Substitutions in a nanobody against a J domain-containing protein

The target is a J domain-containing protein from Gammaproteobacteria, possibly one domain of a longer chain.

Target sequence: MKWRNISSTYKDRIAELSKQLDRDPFSVLGVNASASDEEIRLAYRKRVRAYHPDKQDEFVRLHAQEVVKIVNTAYERICRIRGM

Starting nanobody: QVQLQESGGGLVQAGGSLRLSCAASERTSSILYMGWFRQGPGKEREFAAAIDVDFGFTYYADSVKGRFTISRDNDKNTVYLQMNSLKPDDTAVYYCAASKNVTLSRLSNPDEWDYWGQGTQVTVSS

Structure prediction before any mutation:
Amino acid sequence: MKWRNISSTYKDRIAELSKQLDRDPFSVLGVNASASDEEIRLAYRKRVRAYHPDKQDEFVRLHAQEVVKIVNTAYERICRIRGM
Amino acid sequence: QVQLQESGGGLVQAGGSLRLSCAASERTSSILYMGWFRQGPGKEREFAAAIDVDFGFTYYADSVKGRFTISRDNDKNTVYLQMNSLKPDDTAVYYCAASKNVTLSRLSNPDEWDYWGQGTQVTVSS
Repeated sequence: MKWRNISSTYKDRIAELSKQLDRDPFSVLGVNASASDEEIRLAYRKRVRAYHPDKQDEFVRLHAQEVVKIVNTAYERICRIRGM
Repeated sequence: QVQLQESGGGLVQAGGSLRLSCAASERTSSILYMGWFRQGPGKEREFAAAIDVDFGFTYYADSVKGRFTISRDNDKNTVYLQMNSLKPDDTAVYYCAASKNVTLSRLSNPDEWDYWGQGTQVTVSS
């Protein structure tokens, strides 16, 4: 089954997510800046798990890598801010 | 326990539109994806659409791409399936599903989905 036909809005949604990262890395993880360290870790792990790379389909792998890169960057920035 | 409740099914003429809704009974903070599967007469349950509940990326089976749109309500645990340009071949029971564990590469596999609604019948007449 082919389900990798992501709509023409894929690039736009990635761009929106990247702009969100630049403004507020906490919002990328869907948490408030006042969230506990544990809440931040759980939010991070949830988002990475949804996009775990799979090498069976190159398009799926590349899409997942692009999203996970943004999520990882958000988490890294939060860790520097919070001393985590 | 997450319980899923579908609504919006019915009878419609070919070329018509329907909008399905699926409400989750409680907070879905652990849910990675919500989506829709369908089972036509004499057929296996097949993937139709899914949405990443956090980022809103959407994914479609080839058979519905361009005609169906999955969306979500950010303030509620509700997803929608807008079905346009309906054909008789779209006749099926439509099931809402949710998963805590499915990954992007496995969205089309019904065995990877943890929670299922009861289904809502969509019938498209010629």

The site is mostly helical. It combines nonpolar target residues (I14, L17, V28, V60, V67, V71) with Y51, H63 and a basic stretch (K46, R47, R49). Numbering runs sequentially along each chain and follows no antibody scheme.

Nothing here is measured in a lab: every structure and outcome is computed. Each trial modifies the current lead, initially the starting nanobody, and is compared with it. Substitutions always refer to the binder.

1. In the S30D, F57L variant, predicted recognition of the target is far poorer. Binder S30 in CDR1 only grazes target K46 and R49, whereas F57 in CDR2 lies against target Y10, R13, I14, H63 and V67. The variant has no reliable pose. Shortening the well-packed side chain is the likelier cause, but the two changes are not separated.

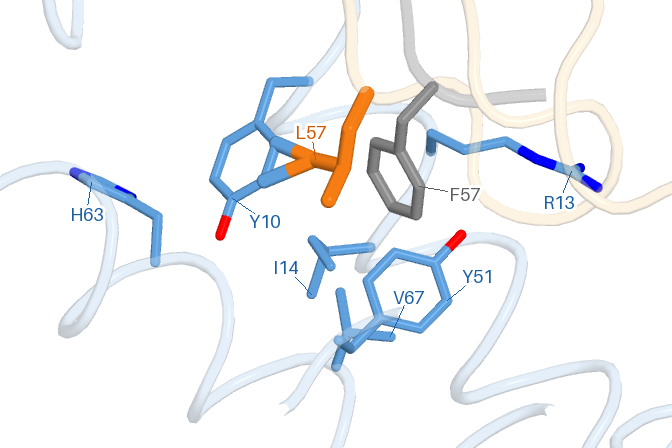
F57L near target Y10, R13, I14, H63 and V67, with the old side chain gray, the new one orange and target residues blue. In every panel, a dashed line is a polar contact in that particular model; the text follows the consensus of the predictions, so the two can differ.

2. If F57Y is applied to the binder, binding is predicted to drop sharply. Tyrosine keeps the ring and adds only a hydroxyl, yet no dependable placement emerges. The surface around target I14 and V67 may have neither room nor a partner for that polar group.

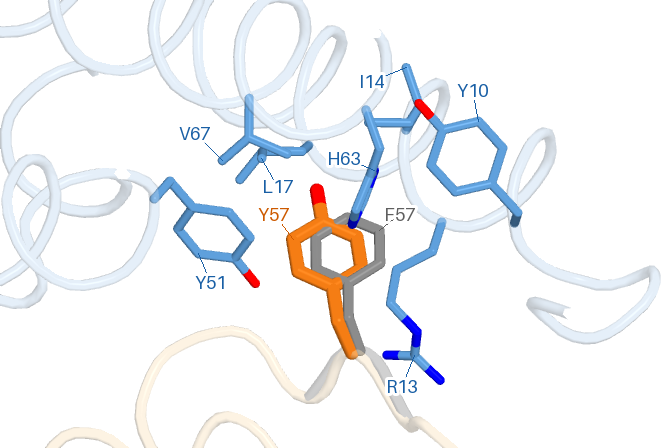
F57Y laid onto the earlier pose, near target Y10, R13, I14 and V67.

3. The change is F55G, and the computed verdict is strongly destabilizing for binding. Binder F55 in CDR2 fills a largely hydrophobic pocket formed by target L17, V28, R47, Y51, V67 and V71. Glycine would leave it empty and loosen the loop, which may explain why the pose becomes uncertain.

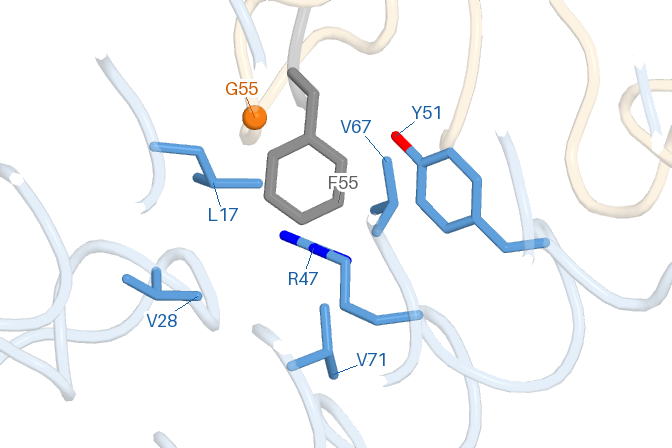
F55G among target L17, V28, R47, Y51, V67 and V71.

4. F55S: predicted binding deteriorates greatly versus the current lead, again without a trustworthy pose. Serine is less flexible than glycine but small and polar, so the common problem is probably the missing nonpolar bulk.

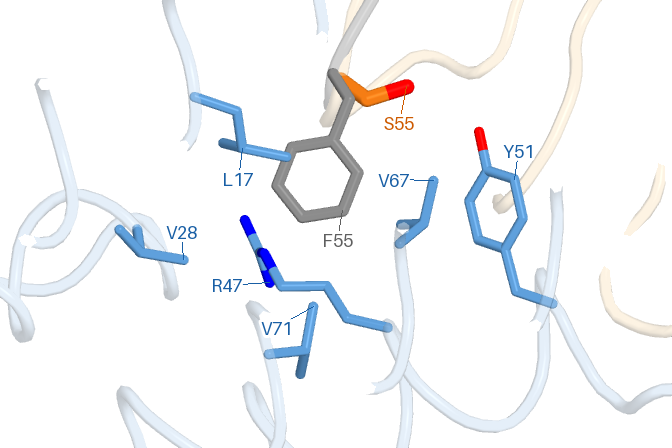
F55S laid onto the earlier pose, among target L17, V28, Y51 and V67.

5. In the Y33F variant, predicted recognition is better. Binder Y33 in CDR1 rests on target A50 and hydrogen-bonds to its backbone, while phenylalanine settles against target Y51. Binder D52 gains a salt bridge to target R47, and binder S30 replaces S29 and I31 in backbone bonding to target K46. This rearrangement apparently outweighs the lost hydroxyl bond. The variant becomes the current lead.

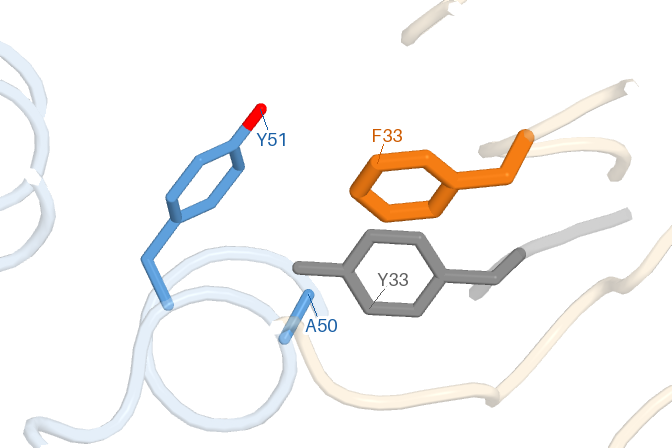
Y33F beside target A50 and Y51.

6. If D52F, Y59L and L104V are applied together, binding is expected to fall steeply. In CDR2, binder D52 bonds to target R47 and Y51, and Y59 contacts target W3 and I6 and hydrogen-bonds to H63. Binder L104 in CDR3 sits against target W3, Y51 and V60. The substitutions remove polar groups and shorten a packed side chain; with no credible pose, blame cannot be assigned.

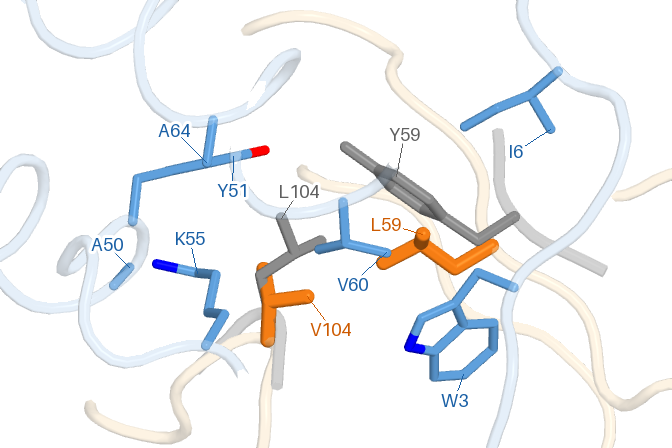
L104V and Y59L near target W3, I6, A50, Y51 and V60.

7. For D52I, the computed verdict is strongly destabilizing, and the binder's placement is unresolved. Isoleucine can make neither the salt bridge to target R47 nor the hydrogen bond to target Y51, suggesting that this spot needs a polar partner.

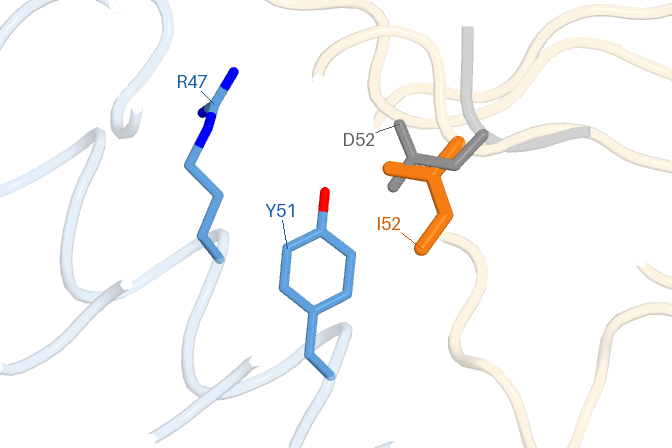
D52I beside target R47 and Y51.

8. S30G, L32I, T58N: predicted binding holds steady. Binder G30 keeps the backbone hydrogen bond to target K46, and I32 retains leucine's contacts with target K46 and R47 while adding A50. Binder N58 in CDR2 keeps the backbone pairing with target S7 but loses threonine's additional bond to it. Backbone bonds can survive side-chain changes, which may explain the tolerance. The current lead stays.

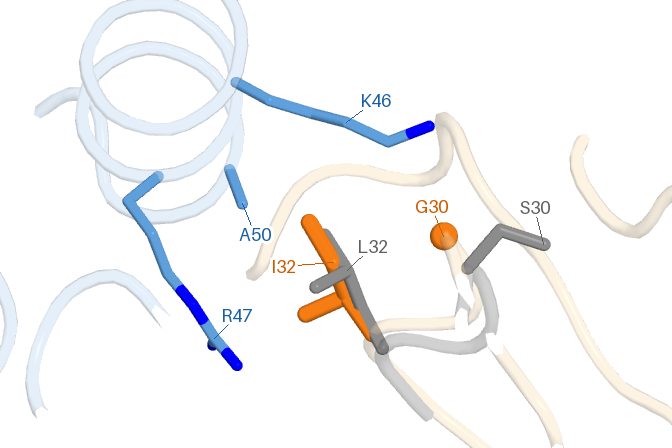
L32I and S30G near target K46, R47 and A50.

9. In the D52S, F55I variant, predicted recognition is far poorer and the pose shifts. Binder S52 touches target Y51 but makes neither of aspartate's bonds. Binder I55 reaches target L17, Y51 and V67 but no longer V28, R47 or V71. The short, branched side chain seems to underfill the pocket, although either change could drive the loss.

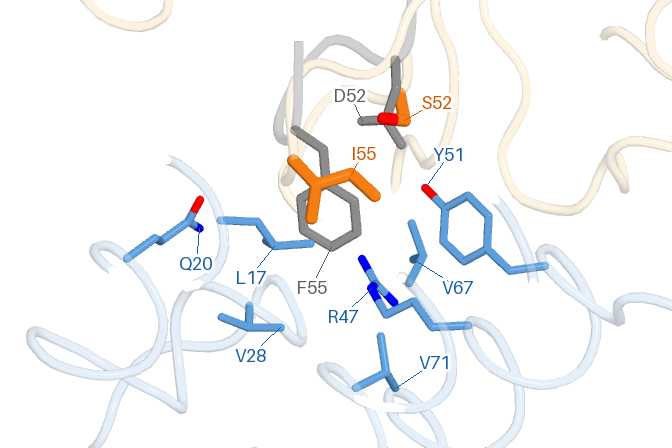
F55I and D52S near target L17, V28, R47, Y51, V67 and V71.

10. If F33Y and T58D are applied, binding is predicted to go down. The restored binder Y33 only brushes target A50 and Y51, where phenylalanine lay against Y51. Binder D58 keeps the backbone pairing with target S7 but trades the additional hydrogen bond for simple contact. Looser ring packing or the new charge could be responsible.

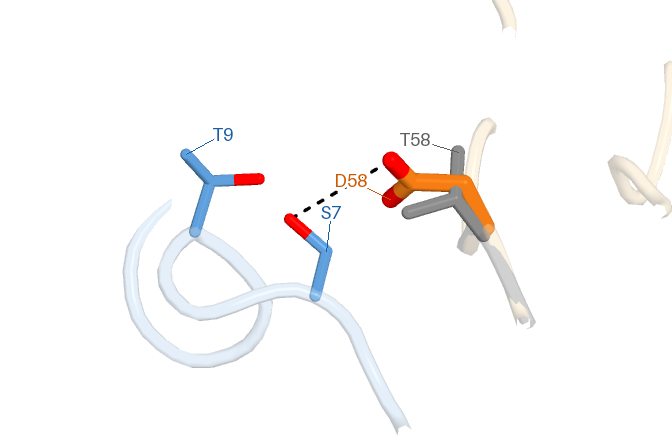
T58D near target S7 and T9.

11. The changes are F33R, F57K and T103Y, and the computed verdict is strongly destabilizing. Binder rings against target Y51 and the I14/V67 surface give way to positive charges near an already basic site. Binder T103 in CDR3, beside target R49 and A50, also grows much larger. Repulsion and crowding are both plausible, but no reliable pose is available to distinguish them.

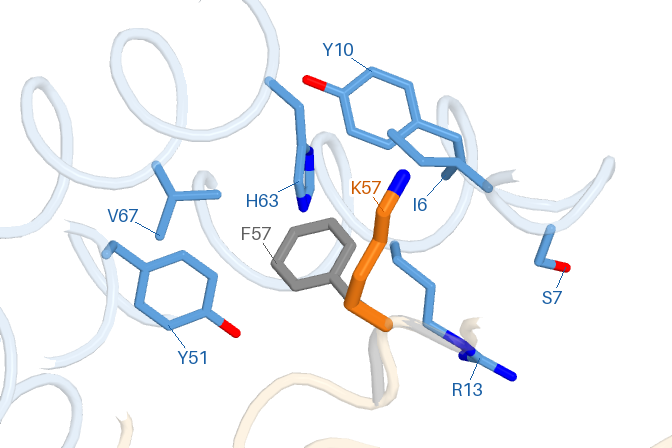
F57K laid onto the earlier pose, near target Y10, R13, H63 and V67.

12. D52N, F55Y, F57Y: predicted binding deteriorates greatly, and the pose is uncertain. Asparagine removes the charge paired with target R47, and both tyrosines bring hydroxyls to mostly nonpolar surfaces. F57Y was already costly alone, so little can be concluded about the other two.

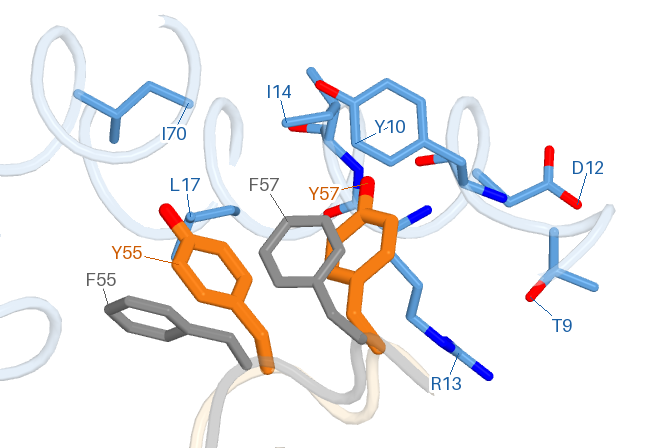
F55Y and F57Y laid onto the earlier pose, near target Y10, R13, I14 and L17.

13. In the Y59T, T103Q variant, predicted recognition is far poorer. Binder T59 makes no lasting contact, giving up tyrosine's packing against target W3, I6 and H63 and its hydrogen bond to H63. Neighboring binder F57 also loses target H63. Binder Q103 leaves target A50 but bonds to the backbone of R49, so the missing tyrosine is the likelier cause.

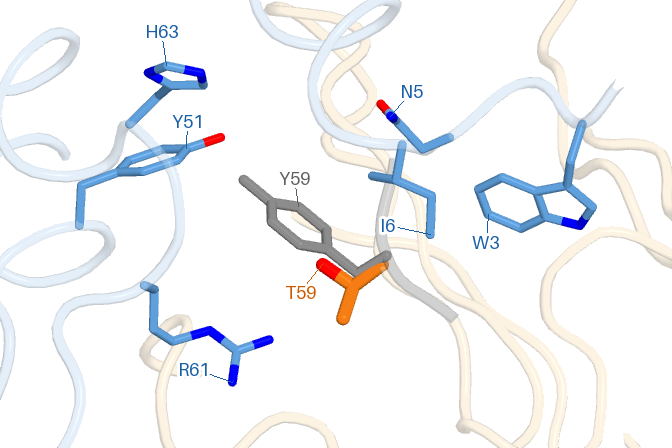
Y59T near target W3, I6 and H63.

14. If F33Y, F55M and V102A are applied, binding is predicted to go up. Binder Y33 now both lies against target Y51 and hydrogen-bonds to it. Binder M55 keeps all of phenylalanine's partners except target R47, suggesting that a flexible nonpolar chain suits the pocket. Position 102 in CDR3 only grazes target A50 with either side chain. Binder D54 gains contact with target G30 and a backbone bond to Q20, while binder D52 loses its salt bridge. No single substitution can take the credit, and all three carry forward into the current lead.

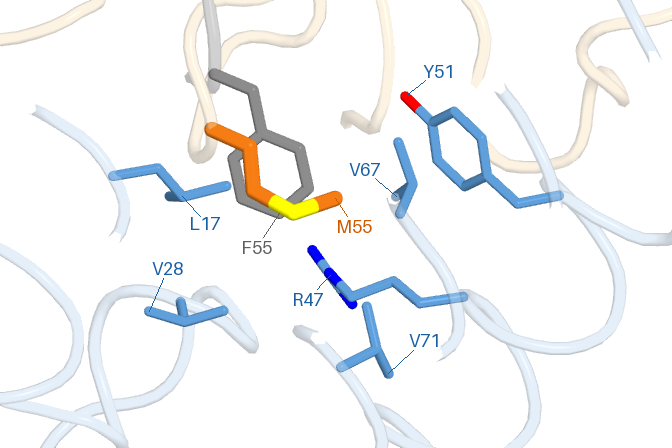
F55M among target L17, V28, R47, Y51, V67 and V71.

15. For S108R, the computed verdict is neutral. Binder S108 in CDR3 touches target M1, whereas arginine finds no steady partner. That contact at the target's terminus appears dispensable. The current lead is unchanged.

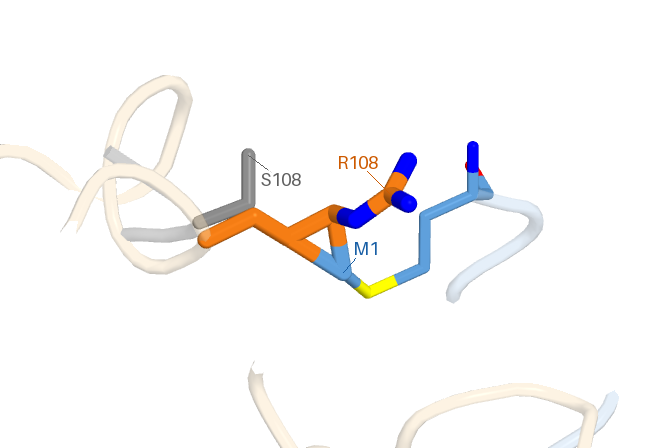
S108R near target M1.

16. N101E, T103F: predicted binding deteriorates versus the current lead. Binder N101 in CDR3 hardly reaches target K46, while glutamate forms a salt bridge and a backbone hydrogen bond with target R49. Binder F103 keeps contact with target R49 but loses A50. The contacts do not clearly explain the decline, though an exposed salt bridge often contributes little.

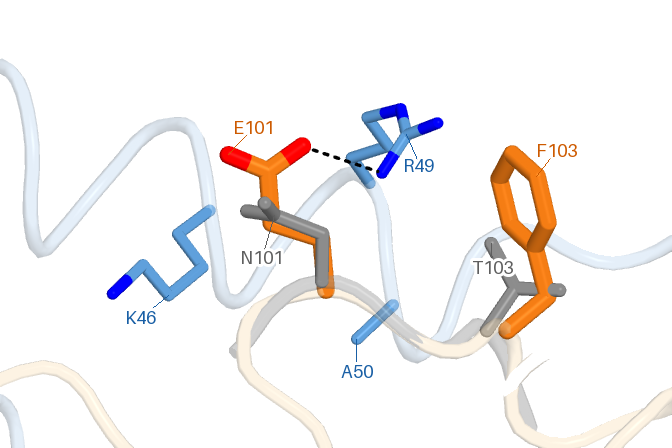
T103F and N101E near target K46, R49 and A50.

17. In the S30E variant, predicted recognition is intact. Glutamate keeps serine's backbone hydrogen bond to target K46 and adds no salt bridge. As with glycine, the backbone seems to do the work here. The current lead stays.

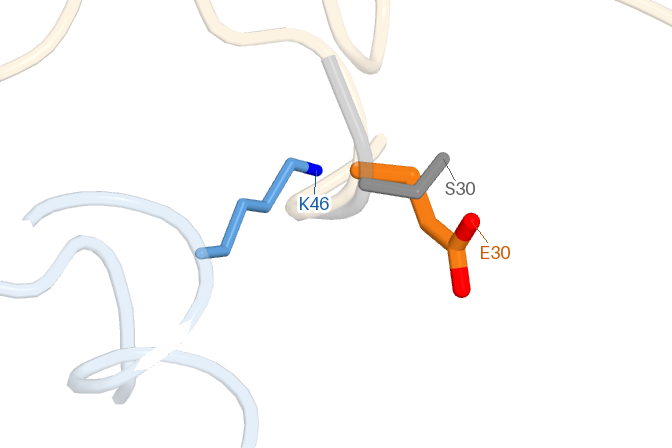
S30E beside target K46.

18. If M55W is applied, binding is expected to fall sharply. Tryptophan keeps methionine's partners, adds target R47 and hydrogen-bonds to the backbone of target V28. However, binder Y33 loses its hold on target Y51, and binder D54 loses its bond to target Q20. The large ring probably fits only by displacing its neighbors.

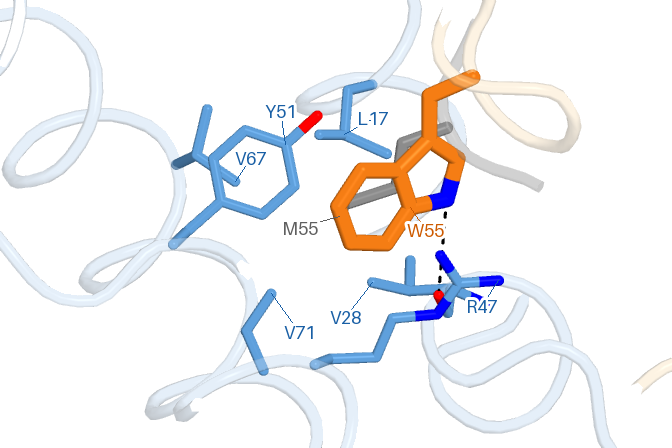
M55W among target L17, V28, R47, Y51, V67 and V71.

19. The changes are F57M and S108R, and the computed verdict is stabilizing for binding. Binder M57 keeps target R13, I14 and L17 while releasing Y10, H63 and V67. Binder Y59 picks up target Y10 and F59 while leaving W3, and binder T58 gains a hydrogen bond to target R13. Binder R108 again has no steady contact and was neutral alone, so methionine probably drives the gain by letting CDR2 resettle. Both substitutions are kept.

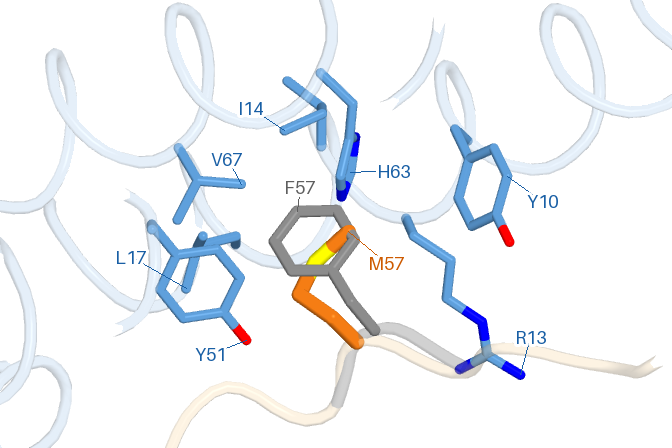
F57M near target Y10, R13, I14, L17, H63 and V67.

The best design overall comes from trial 19 and carries F55M, F57M, V102A and S108R, with position 33 back at tyrosine. Its interface is modelled with confidence, and its predicted binding is far better than that of the starting nanobody.

Final nanobody: QVQLQESGGGLVQAGGSLRLSCAASERTSSILYMGWFRQGPGKEREFAAAIDVDMGMTYYADSVKGRFTISRDNDKNTVYLQMNSLKPDDTAVYYCAASKNATLSRLRNPDEWDYWGQGTQVTVSS

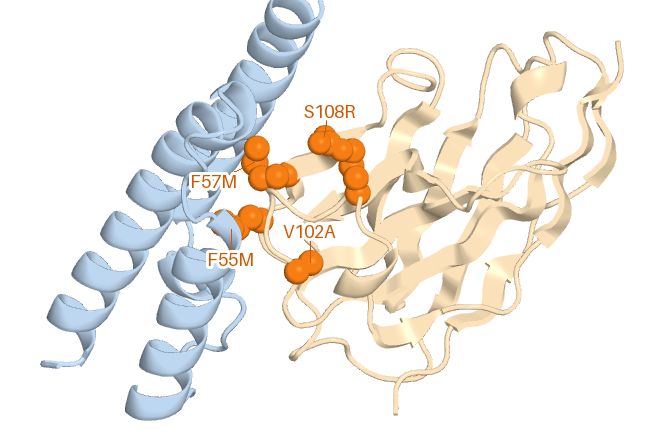
The whole final complex, with the target pale blue, the binder pale orange and side chains that differ from the start as orange spheres.

The predictions favor an interface centered on CDR2. Binder position 55 needs a nonpolar side chain that fills the pocket of target L17, V28, Y51, V67 and V71. Methionine or phenylalanine fits, while glycine, serine and tryptophan fare badly, as does isoleucine when paired with D52S. Position 57 favors methionine, then phenylalanine, against target R13, I14 and L17. Tyrosine is disfavored there, and leucine and lysine appear only in combinations that fare badly.

Around this core, the predictions favor keeping binder D52 bonded to target Y51, binder D54 paired with target R47, and binder Y59 against target H63. An aromatic residue at binder position 33 and leucine at 104 both cover target Y51, although L104 is never varied alone. Binder positions 30 and 108 tolerate change, and the variants with larger residues at 103 bring no gain. The main things to avoid are underfilling or overfilling the pocket, putting polar groups on the hydrophobic surface, and adding contacts at the expense of those around target Y51.